Client: What surface of the target does this binder cover?

Consultant: A stretch of beta strands and neighbouring loops on a bacterial non-specific serine/threonine protein kinase, where aromatic and aliphatic side chains lie among arginines. Every structure and binding effect here is a computational judgement from a predicted interface, with nothing measured.

Client: These are the sequences, each numbered from its first residue.

Target: MVTATFRLRKVLMIEWIRFKSRKNRVFHLVNQNKVLKVFPEASLAEKEWRVLRQALERGVPVPKPLRLRKEQLWMEYIAGANLCDYLNACLDEKLIPTLSGWFVAFHRHAGQRHGDANLRNFILAGEKIYGVDFEETAPGDSILDLVQFACSVLDTEPMFTAAKYRFCQQFLCAYEEQMGTEIERLQFWQQVADLLRRKIAFRPEQALILKEEAIKIMNGKIV

Starting binder, 88 residues: MEEKEKLLEKYDFSGFDEEDELRVGGLKNNESQALRQAREEIEEIIKAGKKSPEEVLEAAKRILKEAKKDYISLNRALLDEMSDEKKQ

The two are predicted to dock like this:
Amino acid sequence: MVTATFRLRKVLMIEWIRFKSRKNRVFHLVNQNKVLKVFPEASLAEKEWRVLRQALERGVPVPKPLRLRKEQLWMEYIAGANLCDYLNACLDEKLIPTLSGWFVAFHRHAGQRHGDANLRNFILAGEKIYGVDFEETAPGDSILDLVQFACSVLDTEPMFTAAKYRFCQQFLCAYEEQMGTEIERLQFWQQVADLLRRKIAFRPEQALILKEEAIKIMNGKIV
Amino acid sequence: MEEKEKLLEKYDFSGFDEEDELRVGGLKNNESQALRQAREEIEEIIKAGKKSPEEVLEAAKRILKEAKKDYISLNRALLDEMSDEKKQ
Repeated sequence: MVTATFRLRKVLMIEWIRFKSRKNRVFHLVNQNKVLKVFPEASLAEKEWRVLRQALERGVPVPKPLRLRKEQLWMEYIAGANLCDYLNACLDEKLIPTLSGWFVAFHRHAGQRHGDANLRNFILAGEKIYGVDFEETAPGDSILDLVQFACSVLDTEPMFTAAKYRFCQQFLCAYEEQMGTEIERLQFWQQVADLLRRKIAFRPEQALILKEEAIKIMNGKIV
Repeated sequence: MEEKEKLLEKYDFSGFDEEDELRVGGLKNNESQALRQAREEIEEIIKAGKKSPEEVLEAAKRILKEAKKDYISLNRALLDEMSDEKKQ
């Protein structure tokens, strides 16, 4: 009794912060430098655990998975800048080789696509970019990750600038070089336009700009 | 602004239900943090000034409900961690 109470008091004097997440309960244990992610179901935690372990074994920059118990996943806290905030404040083209390299490494070594490859799921920590949030990983066409990534570059403020279109083109080129593959540009941009149109359902206040830019993309009127 | 803050006085921030084993010893510290974070979130909604008093009350109900779930989930995970360490 006394010993158990003492250990509970020691553990429960932990400072923690709740991270926003629609599906999961995610906690940053500040002094322990850990993240606890609590899923609705154990199978979801097991899925992300396996993805993190496989990625880490192959040298893909991801949070180190520390412990899995049922629906509870403990992992390393990555101290760094959210990539969405960083790139939208400074569209830093020097990051392109590292960004494309992350996707190449993940697609080759993990054998899956990320499945939710938007800017907010990447953390810039020093010279590394870490990918997070692997709930949507799936086998299949890895190019869909690049489509999602490009959409997230374009559809966040400042939206659809010429510089962002150039950034996306350079990103694709870097991926092609590193992966040793060729991406058909007409098909790629058609998929970007399709995804933008699908986002209208979740962003009715942006419907006009999303529709207009999707049309420009389909008509080849991007730089 | 003051009217919405007075409506918040109707909500009990003193603690969650006591039927849960998760209130033993130091686990109450996590409850206090969850309630503080919930109050701060509700106060930000009031400060933004974009919701009617009725909308603020509904938001507060949801925030407190989620804070209880957060507290329970966190404490259960911490208790599980301690139990597994003993078995090793």

Binder N30, in helix 2, hydrogen-bonds to target W16. Does N30->P tend to improve or spoil binding?

Consultant: It is predicted to spoil it. Proline rests against target V11, L12 and W16, but the hydrogen bond is gone, as is the one from binder Q37 to the W16 backbone. Proline cannot donate a hydrogen bond and may also distort the helix.

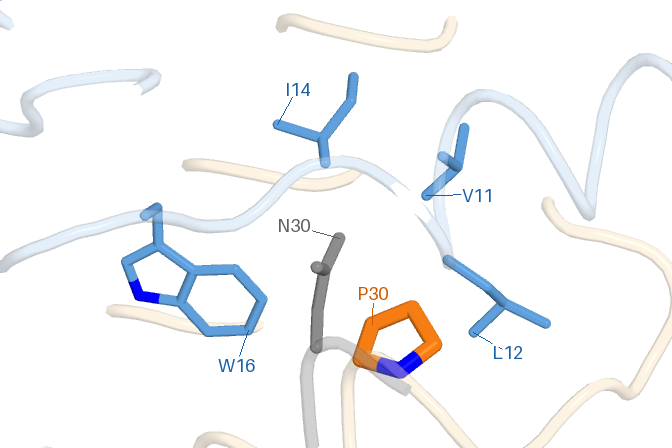
Binder N30->P beside target V11, L12, I14 and W16, with the old side chain gray, the new one orange and the target's residues blue. These views use one predicted model apiece and draw its polar contacts as dashes; the text goes by what most predictions agree on, which may be fewer bonds.

Client: Binder D84, in helix 3, forms salt bridges with target R67 and R69. Is D84->S beneficial, detrimental or neutral?

Consultant: Neutral, by prediction. Serine only grazes R69, so those bridges appear dispensable, perhaps because neighbouring binder acids engage the same arginines.

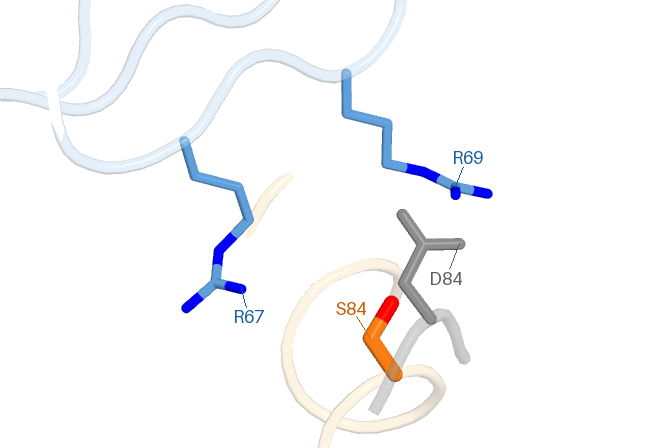
Binder D84->S with target R67 and R69.

Client: Binder A77, in helix 3, sits against target L36 and Q72. Does A77->I weaken or strengthen the association?

Consultant: It weakens the predicted association greatly, and no reliable binding arrangement emerges. The helix probably lies too close to the strands here for a branched side chain.

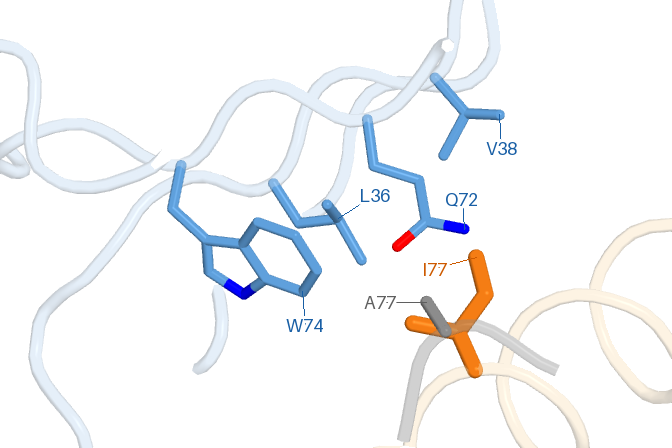
Binder A77->I with target L36, V38, Q72 and W74.

Client: Binder D70, in helix 3, pairs with target R18 and R25 and touches F27. Does D70->Q help or hurt?

Consultant: It is expected to hurt badly. Glutamine still touches these residues and hydrogen-bonds to R18, but loses the salt bridges. A new bridge from binder E41 to R18 does not compensate, suggesting that the charge is needed at this spot.

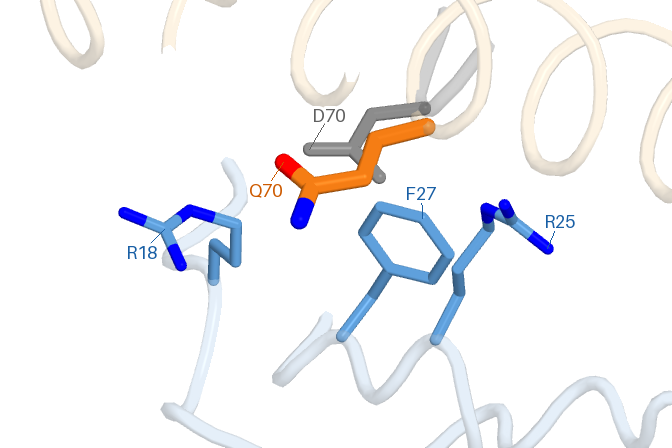
Binder D70->Q with target R18, R25 and F27.

Client: Binder G26, in helix 2, only brushes target R9 and L12. How would you label G26->N?

Consultant: Beneficial in the model, so it becomes the current lead. Asparagine hydrogen-bonds to the backbone of target L12 and I14 and nestles against M13 and I14. It likely grips a loop that glycine could hardly reach. Binder R76 also gains a salt bridge to target E71.

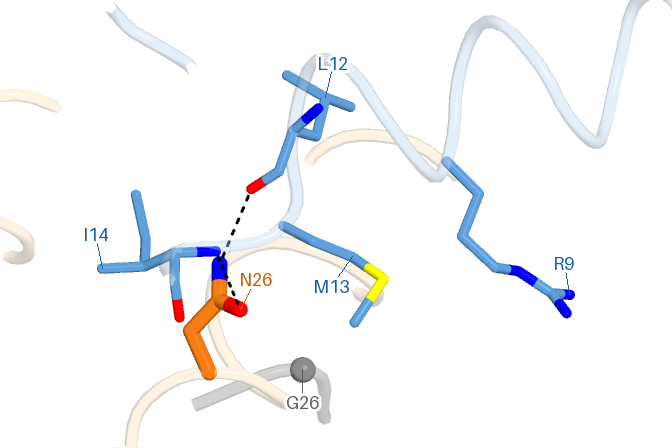
Binder G26->N with target R9, L12, M13 and I14.

Client: Binder E43, in helix 2, has no lasting contact with the target. Does E43->Q strengthen or weaken the association?

Consultant: Neither, as computed. Glutamine also stays clear of the target, which probably explains it. The current lead stands.

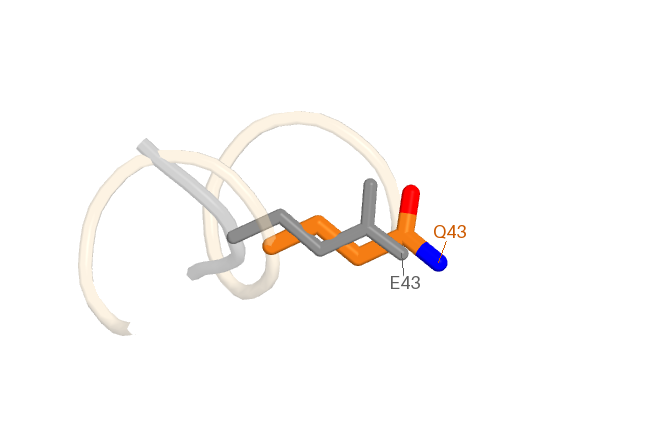
Binder E43->Q, with no target residue near enough to draw.

Client: Binder V56, in helix 3, is also off the interface. Does V56->I improve or spoil binding?

Consultant: It seems to do neither in the prediction. Isoleucine adds a little bulk without reaching the target, and is not kept.

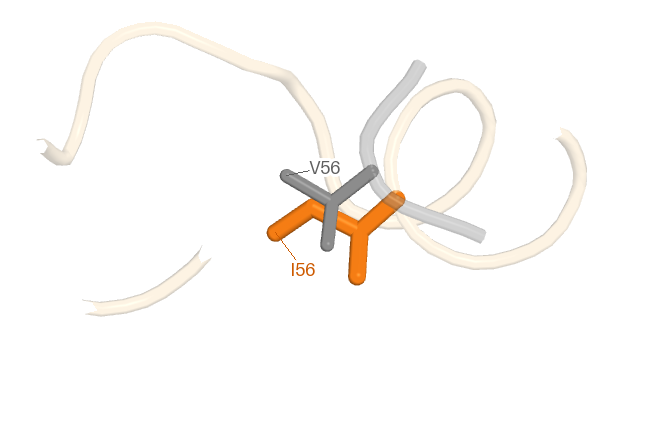
Binder V56->I, with no target residue within drawing range.

Client: Binder D80, in helix 3, forms a salt bridge with target R69 and a hydrogen bond with Q72. Which label fits D80->Y?

Consultant: Detrimental to predicted binding. Tyrosine leans on R69 but makes neither polar interaction, and packing alone seems a poor replacement.

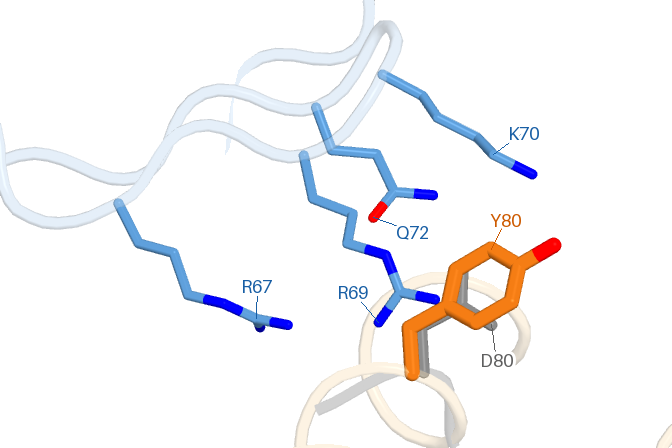
Binder D80->Y with target R67, R69, K70 and Q72.

Client: Binder E21, in helix 2, makes no regular target contact. Does E21->K weaken or strengthen the association?

Consultant: It strengthens it in the model and joins G26->N in the current lead. Lysine makes no regular contact either. Binder E81 gains a salt bridge to target K34, while binder N26 loses its bonds to the L12 and I14 backbone. These contacts do not clearly explain the gain.

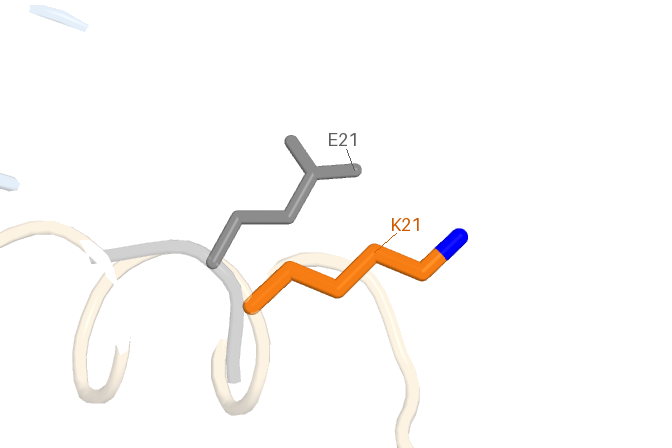
Binder E21->K, with no target residue close enough to show.

Client: Binder V56 still lies away from the target. On this lead, does V56->I help or hurt?

Consultant: Again, predicted binding hardly moves. Isoleucine remains out of contact, and valine stays.

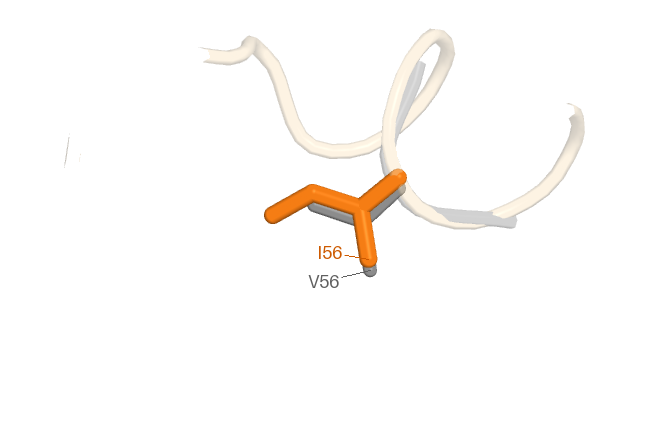
Binder V56->I on the current lead, with no target residue nearby to draw.

Client: In helix 2, binder N26 now bonds to the backbone of target R9 and touches M13. Binder Q33 bonds to the backbone of I14 and W16, and Q37 to that of W16 and R18. What is your label for N26->E/Q33->Y/Q37->I?

Consultant: Detrimental, as modelled. Y33 keeps its packing and backbone bond with target W16, but E26 only skims L12 and I37 loses touch. Lost backbone hydrogen bonds are a plausible cause, though no single substitution can be blamed.

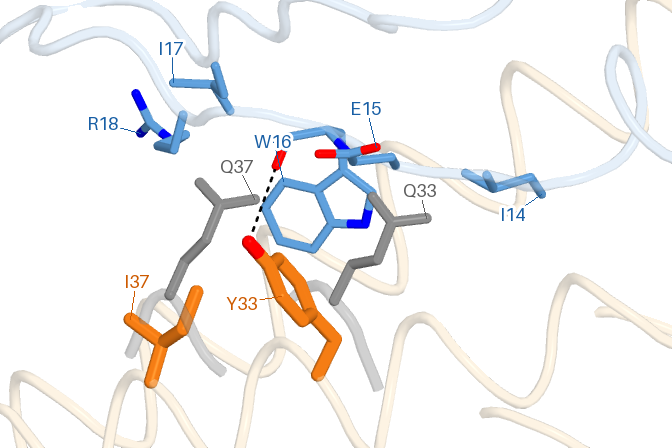
Binder Q33->Y and Q37->I with target I14, E15, W16, I17 and R18.

Client: Binder D70 and D80 hold their target arginines, and L74, between them in helix 3, lies on target W16 and F27. Does D70->N/L74->A/D80->H strengthen or weaken the association?

Consultant: It weakens it sharply in the prediction, leaving no trustworthy placement. Removing both acids fits the earlier losses at those positions, and alanine may leave a gap over the aromatic rings, but their shares cannot be separated.

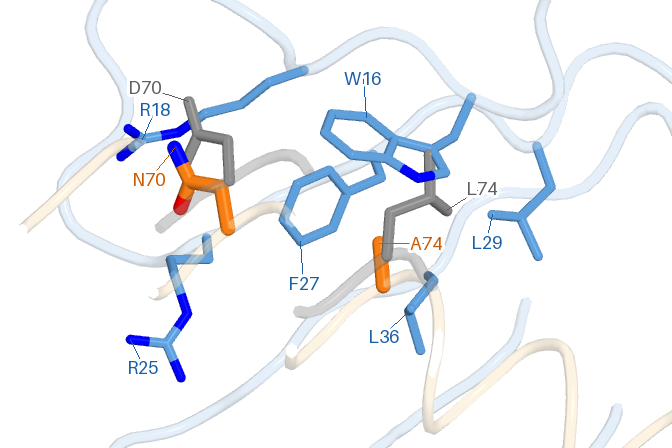
Binder D70->N and L74->A with target W16, R18, R25, F27, L29 and L36.

Client: Binder K4, in helix 1, and E43 make no steady target contact. Binder E81, in helix 3, pairs with target K34 and touches W74. Does K4->Y/E43->Q/E81->V improve or spoil binding?

Consultant: It is predicted to improve it, and all three enter the current lead. Y4 and Q43 stay off the interface, while V81 packs against target F6, L8, R67 and W74. Binder D20 also gains a salt bridge to target K10. Valine may suit this largely nonpolar patch better than an acid, but this step does not isolate its effect.

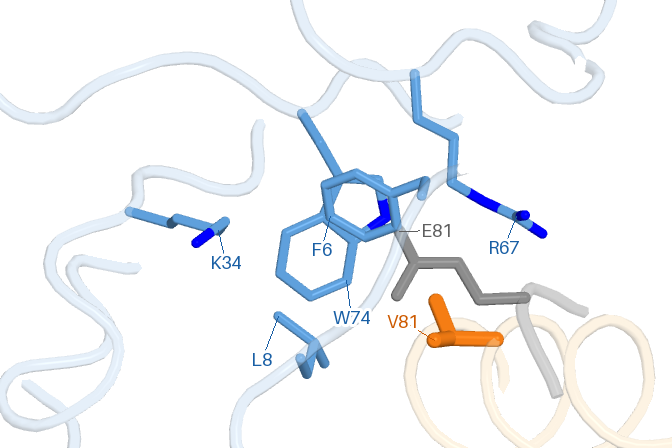
Binder E81->V with target F6, L8, K34, R67 and W74.

Client: Binder D80 engages target R69 and Q72, D84 pairs with R67, and E85, late in helix 3, bonds to the L8 backbone. How do you label D80->E/D84->E/E85->Y?

Consultant: Strongly detrimental, by computation, with no dependable pose. Positions 80 and 84 keep their charge, so side-chain length may matter, or the tyrosine may be responsible.

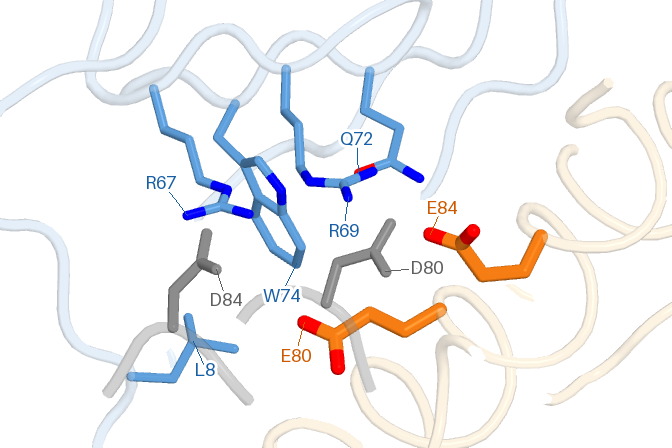
Binder D80->E and D84->E, laid onto the earlier design's pose, with target L8, R67, R69, Q72 and W74.

Client: Binder A77 meets target L36 and Q72, its neighbour L78 rests on I14 and W74, and E85 bonds to the L8 backbone. Does A77->M/L78->I/E85->H weaken or strengthen the association?

Consultant: It is expected to weaken it greatly. The binder shifts: M77 touches target L36, V38 and Q72, while I78 and H85 lose contact. Bulk at 77 may push the helix out of place, consistent with A77->I, though the other substitutions could contribute.

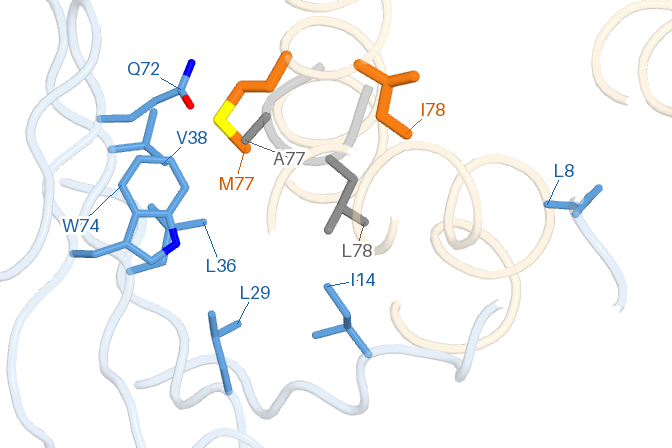
Binder A77->M and L78->I with target L8, I14, L29, L36, V38, Q72 and W74.

Client: Which design is best overall?

Consultant: The one carrying K4->Y/E21->K/G26->N/E43->Q/E81->V. Its predicted binding is far better than the start's, and its interface is modelled with confidence.

Final binder: MEEYEKLLEKYDFSGFDEEDKLRVGNLKNNESQALRQAREEIQEIIKAGKKSPEEVLEAAKRILKEAKKDYISLNRALLDVMSDEKKQ

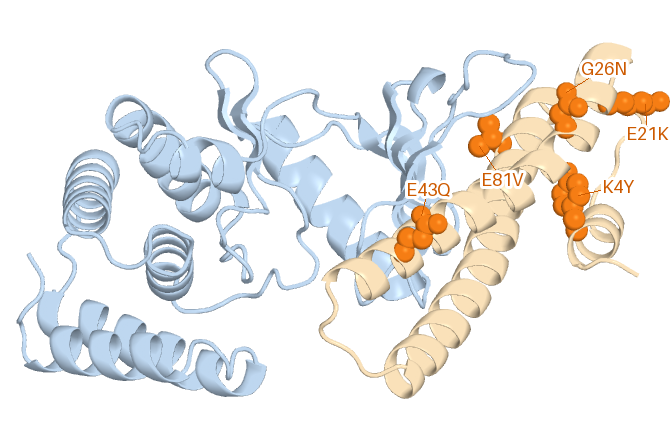
The whole final complex, with the target pale blue, the binder pale orange and side chains that differ from the start as orange spheres.

Client: So what does this target want from a binder?

Consultant: The predictions favor polar amides along helix 2, with binder N26, N30, Q33 and Q37 hydrogen-bonding to target W16 and the backbone from L12 to R18. On helix 3, they favor aspartate at 70, facing target R18 and R25, and at 80, facing R69 and Q72. Between those acids, they favor a small alanine at 77.

The best design also has binder L74 over target W16 and F27, L78 over I14 and W74, and V81 by F6, L8 and W74, although those positions change only alongside others. Binder positions 43, 56 and 84 tolerate the single substitutions tried.

The predictions argue against proline at 30, bulk at 77, removing the charge at 70 or 80, and replacing the helix 2 amides together.